A histidine, able to give or accept a hydrogen bond, stands out among the mostly nonpolar helical residues at this site on a Xanthomonadaceae dehydratase. The binder facing it is a nanobody. Every structure and outcome here is computed, and none has been confirmed by experiment.

Target: MRLMEFSIPKTHPCFPGHFPGFAVVPGVLVLAQVLHALQGREGRLTGICLPQVKFLRSLLPEQQARIELEGAMPRWRFRVCCADTLLVSGEIVAGSGA

Starting nanobody: QWQLVESGGGLVQAGGSLRLSCTASGRTVSGATMGWYRQTAGNEREWVAYIIVYDATLYADSVKGRFTISRDNAKNTVYLQMNSLKPEDTAVYYCAAENPLASGLFPEDDIESWGQGTPVTVSS

The two are predicted to dock like this:
Amino acid sequence: MRLMEFSIPKTHPCFPGHFPGFAVVPGVLVLAQVLHALQGREGRLTGICLPQVKFLRSLLPEQQARIELEGAMPRWRFRVCCADTLLVSGEIVAGSGA
Amino acid sequence: QWQLVESGGGLVQAGGSLRLSCTASGRTVSGATMGWYRQTAGNEREWVAYIIVYDATLYADSVKGRFTISRDNAKNTVYLQMNSLKPEDTAVYYCAAENPLASGLFPEDDIESWGQGTPVTVSS
């Protein structure tokens, strides 16, 4: 299991209009952070597929999120947590490493 | 401003294959979140597939293992290869472009642009 922490500042361009009166981090941006973390560990990957992703709770601006990765090429499981609360979980499969 | 044009739909027998194309203009498909949705009469649009950063792909459970999304940046085109087609896959298929800096209130509302749709009919 490997950890990476991130937060999305409230000034990030994704927030105007997402949602009026209540900003939340888009799910695809959360996935981008997970894939960035995975490639930081594994190097450039190709043929990436996320066969399973569950969005359980939204990530809010400025919230500190933690990425937990387990597994090895070609398959990993990930969890994105805020404190002890699970926000997103899923699997990643890659075709090859760089 | 995205302009999206789908093609490749038609009539096909169950078990057959089709490849849908979505050619974009106004913006590059490279680095964008692009997807396919489908709609049957009287129902909401159903998400089918996404391609996101690093060309990572995601699929709805109903199409996993049968459909493949890809893109060709030189042609500014996104593809949906549909194999092992079933009558349940009959729908109008829409190409969609998400704005990563999107203004939506719901996942569907993150879509900046839609194509006009290409009908697919799978006969038994």

Numbering is sequential along each chain. At the start, the binder's CDR2 supplies most contacts: Ile52, Val53 and Tyr54 lie against the target's helical residues, while Thr57 forms backbone hydrogen bonds with target Ile48 and Leu50. Each round is compared with the parent sequence, the best design so far.

What happens with glycine in place of the binder's Tyr54? Predicted binding is far weaker. The tyrosine rests against target Leu35 and Gln39, and without it the nanobody has no reliable pose. Glycine probably leaves that surface uncovered and loosens the loop.

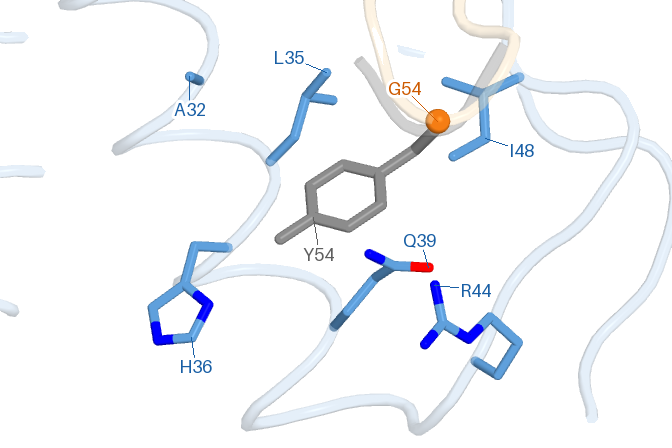
Glycine in place of Tyr54 near target Leu35 and Gln39, with old side chains gray, new ones orange and target residues blue. The close-ups each come from a single predicted structure, whose polar contacts are dashed; some don't hold up in repeat predictions, and the text doesn't count them.

What if phenylalanine in place of binder Val53 accompanies glycine in place of Tyr54? The calculation strongly disfavors the pair. Valine touches target Ala32, and a larger side chain there does not make up for the missing tyrosine; the pose remains uncertain.

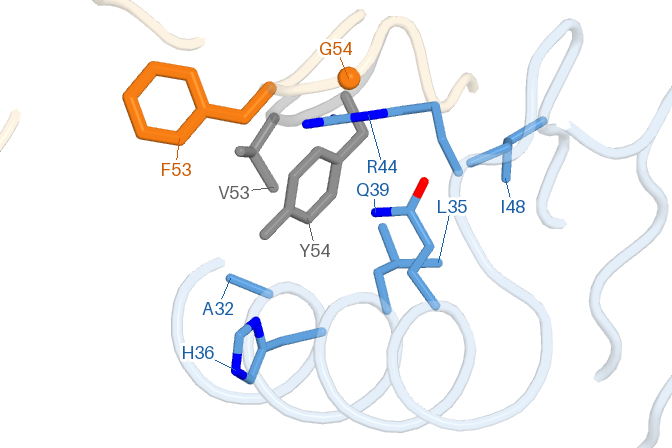
Phenylalanine and glycine in place of binder Val53 and Tyr54, near target Ala32 and Leu35.

How does arginine in place of Tyr54 fare alongside lysine in place of CDR3's Leu105? It is far inferior by the score. Leu105 has no consistent contact in the parent sequence, and the variant cannot be placed confidently. A charge beside target Leu35 may be costly, but neither swap is isolated.

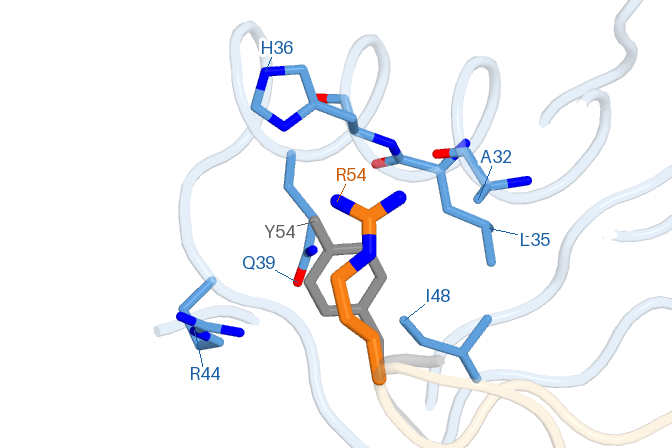
Arginine in place of Tyr54, near target Leu35, His36 and Arg44.

What about phenylalanine in place of CDR2's Asp55, with asparagine in place of CDR3's Asp110? Predicted affinity decreases. Asp55 only grazes target Ile48, whereas Asp110 hydrogen-bonds to target His18. A neutral amide might weaken that bond, though no dependable pose shows which swap matters.

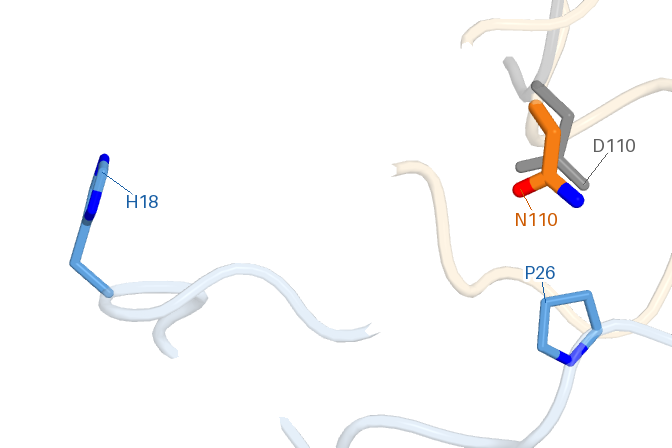
Asparagine in place of Asp110, near target His18 and Pro26.

And arginine in place of Tyr54, with leucine in place of CDR3's Phe106? This is expected to be a much weaker binder. Phe106 holds no steady contact beforehand, and the new pose is unresolved. Suspicion falls on losing the tyrosine's packing against target Leu35 and Gln39.

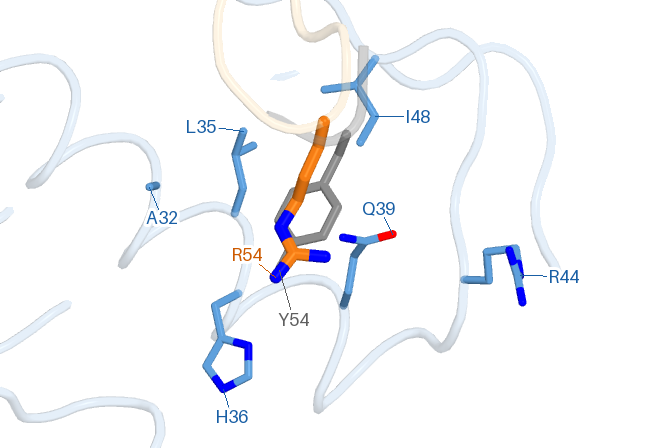
Arginine in place of Tyr54, near target Leu35 and Gln39.

What comes of methionine in place of Asp55 and tryptophan in place of Leu105? Predicted binding is much weaker. Asp55 skims target Ile48, Leu105 has no regular partner, and the variant lacks a trustworthy pose, so the contacts do not explain the loss.

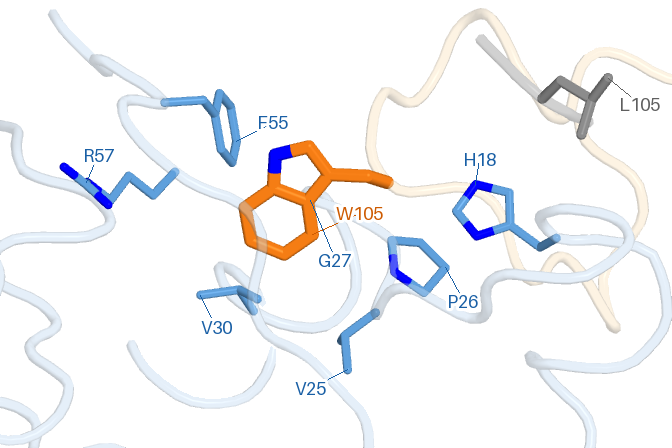
Tryptophan in place of Leu105, near target Pro26 and Phe55.

What does tyrosine in place of CDR3's Leu101 do? Predicted affinity increases, and this becomes the parent sequence. Leucine merely brushes the target loop at Pro13, Cys14 and Pro16, while tyrosine packs against Pro13, Cys14 and His18. Its longer, flatter side chain probably covers the loop more fully.

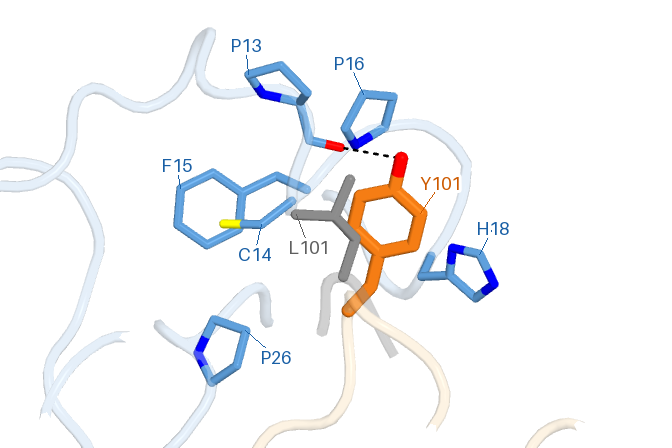
Tyrosine in place of Leu101, near target Pro13, Cys14 and His18.

How does glycine in place of CDR2's Leu58 compare? It is about level by the score and is not kept. Leucine presses on target Leu50 and Val53; glycine scarcely reaches Leu50. Binder Lys64 also loses its hydrogen bond to the backbone of target Pro51. New packing, by binder Ala56 on target Leu50 and binder Leu105 on target Val53, may compensate.

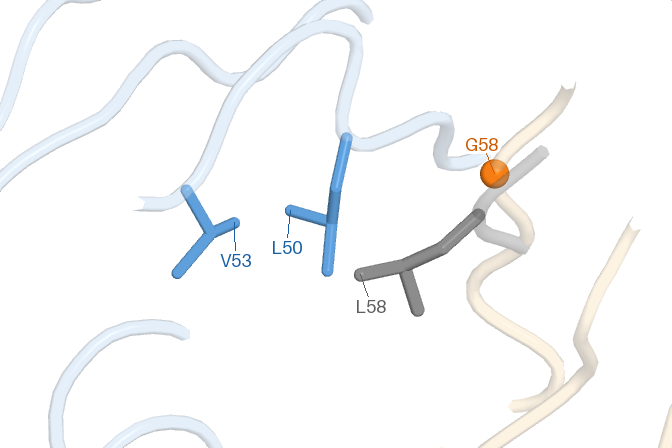
Glycine in place of Leu58, near target Leu50 and Val53.

What follows from lysine in place of Tyr54? Predicted affinity decreases sharply. In this parent sequence, tyrosine lies against target Leu35 and His36 and hydrogen-bonds to the histidine. Lysine yields no convincing pose, suggesting that a flexible, charged chain cannot stand in for the ring.

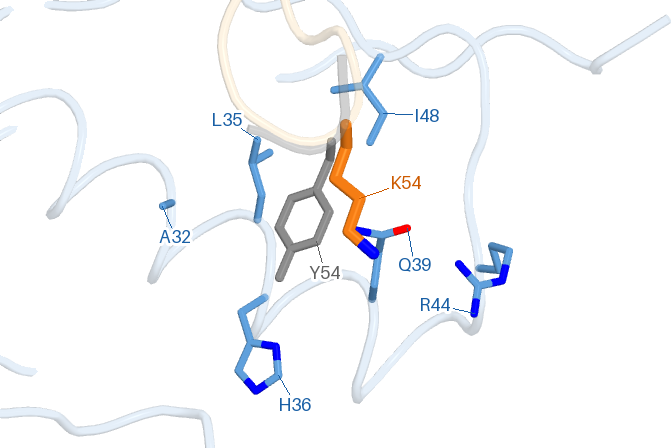
Lysine in place of Tyr54, near target Leu35 and His36.

What about glutamine in place of CDR3's Glu98? The calculation favors it, and the swap is carried forward. Both residues only graze target Val28, so contacts do not explain the gain. Removing a charge beside a nonpolar surface may make this position cheaper to bury.

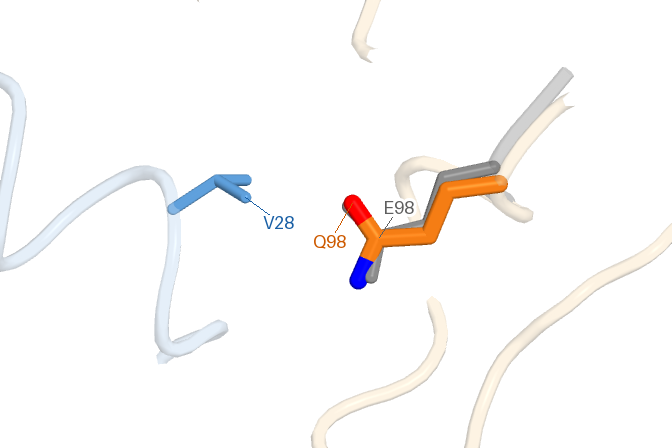
Glutamine in place of Glu98, near target Val28.

With Gln98 present, what does glycine in place of Leu58 do? Predicted binding is essentially unchanged, and the parent sequence stands. Packing on target Leu50 and Val53 again dwindles to a touch on Leu50, and binder Lys64 and Phe106 leave target Pro51 and Phe55. In apparent exchange, binder Ala56 and Leu105 meet target Leu50 and Leu31, and binder Ser103 gains a backbone hydrogen bond with target Gly27.

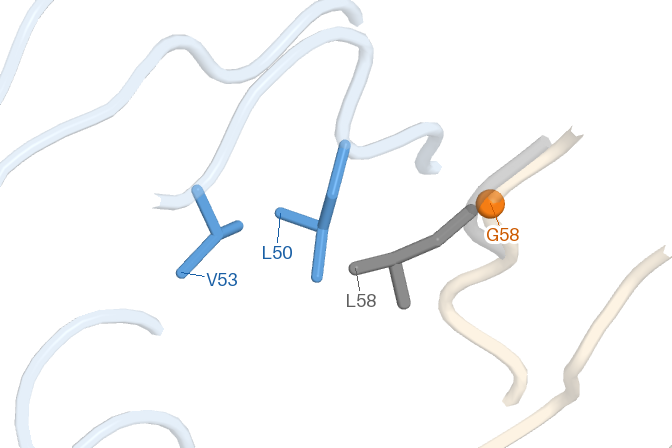
Glycine in place of Leu58, beside target Leu50 and Val53.

How does methionine in place of CDR2's Ile52 fare? It is inferior by the score. Isoleucine contacts target Leu31; methionine reaches Val28 and Ala32 as well, and binder Tyr54 adds target Gln39. The extra contacts do not account for the decline, but a branched, less flexible side chain may fit better.

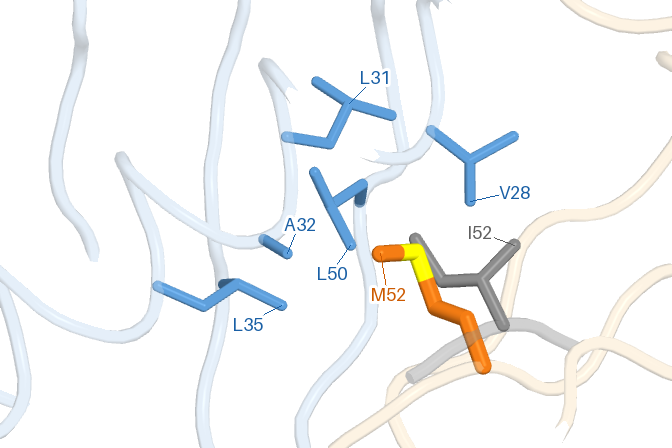
Methionine in place of Ile52, near target Val28, Leu31 and Ala32.

What if glycine in place of Leu58 comes with proline in place of CDR3's Ser103? Predicted binding is stronger, and both swaps enter the parent sequence. Serine skims target Val24, Val25 and Pro26, whereas proline sits against Phe22 and makes a backbone hydrogen bond with Gly27. Gly58 hardly touches target Leu50, which binder Ala56 now covers. Binder Tyr54 gains packing on target Ala32 and His36, while contacts with target Pro51 and from binder Phe106 to target Phe55 lapse.

Glycine alone is neutral in the same background and already allows the Gly27 bond. The gain therefore probably comes from proline, through packing or a stiffer loop, although it is never tested without the glycine.

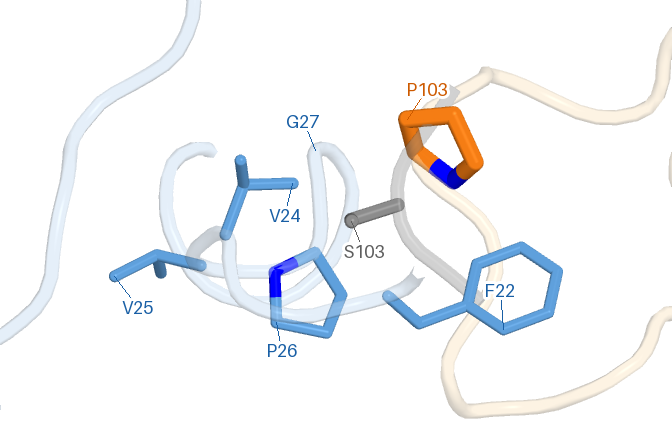
Proline in place of Ser103, near target Phe22 and Gly27.

What is the effect of asparagine in place of Gln98? The calculation heavily disfavors it. One carbon shorter, the side chain loses its light touch on target Val28, while binder Ala102 gains a backbone hydrogen bond with target Gly27. These changes hardly explain so large a drop; glutamine's reach may help shape CDR3.

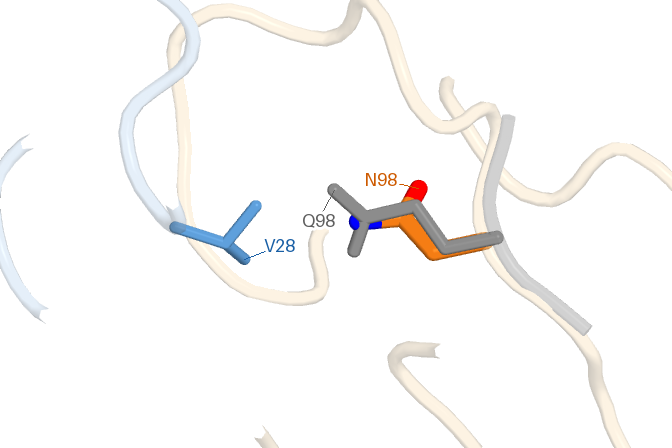
Asparagine in place of Gln98, near target Val28.

And phenylalanine in place of Leu105? A far weaker binder is expected. By now the leucine nestles against target Leu31, Val53 and Phe55. Phenylalanine keeps these and adds Val28; binder Tyr50 gains target Leu50, but binder Tyr54 loses target Ala32. The larger ring may push the interface out of alignment.

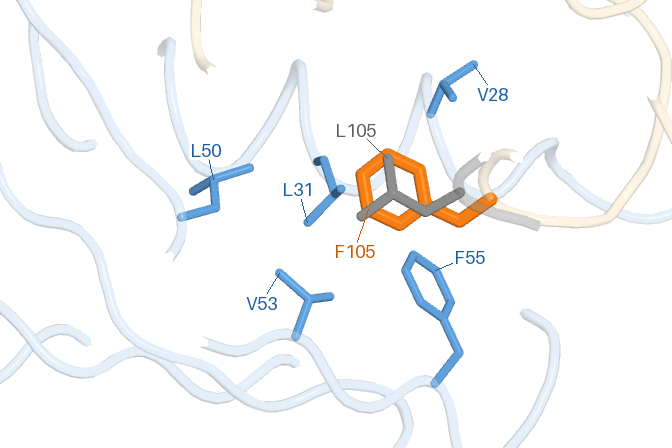
Phenylalanine in place of Leu105, near target Val28, Leu31, Val53 and Phe55.

What results from aspartate in place of CDR2's Tyr50 and isoleucine in place of Tyr101? Predicted affinity decreases steeply. Tyr50 lightly touches target Leu50, Tyr101 now covers target Cys14, Pro16 and Phe19, and the variant has no reliable pose. A charge near leucine, lost aromatic packing, or both could be responsible.

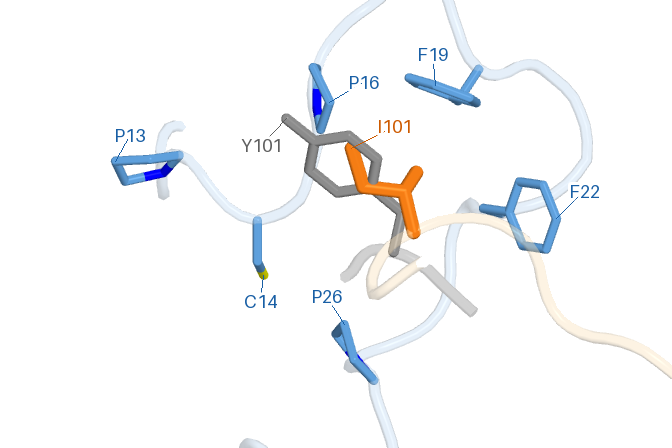
Isoleucine in place of Tyr101, near target Cys14, Pro16 and Phe19.

The best design overall carries Gly58, Gln98, Tyr101 and Pro103. It is far superior to the start by the score, and its interface is confidently predicted.

Final nanobody: QWQLVESGGGLVQAGGSLRLSCTASGRTVSGATMGWYRQTAGNEREWVAYIIVYDATGYADSVKGRFTISRDNAKNTVYLQMNSLKPEDTAVYYCAAQNPYAPGLFPEDDIESWGQGTPVTVSS

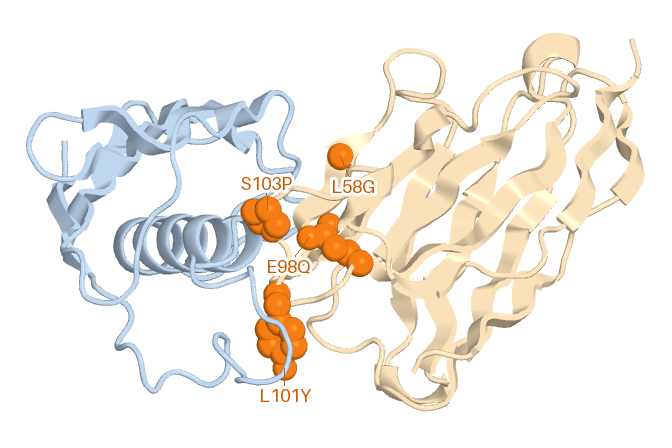
The final complex, with the target pale blue, the binder pale orange and side chains that differ from the start as orange spheres.

For this target, the predictions favor uncharged, closely fitting side chains around a set of backbone hydrogen bonds. In CDR2, that means branched Ile52 on target Leu31, aromatic Tyr54 on target Ala32, Leu35 and His36, and Thr57 bonded to the backbone of target Ile48 and Leu50. Binder position 58 needs no side chain. In CDR3, they favor glutamine at 98, tyrosine at 101 over target Cys14, Pro16 and Phe19, proline at 103 against target Phe22, and leucine at 105 among target Leu31, Val53 and Phe55.

They disfavor glycine or a positive charge at binder position 54, methionine at 52, a shorter amide at 98 and phenylalanine at 105. At 52 and 105, the side chain that touches more of the target gives weaker predicted binding, so shape appears to matter more than reach.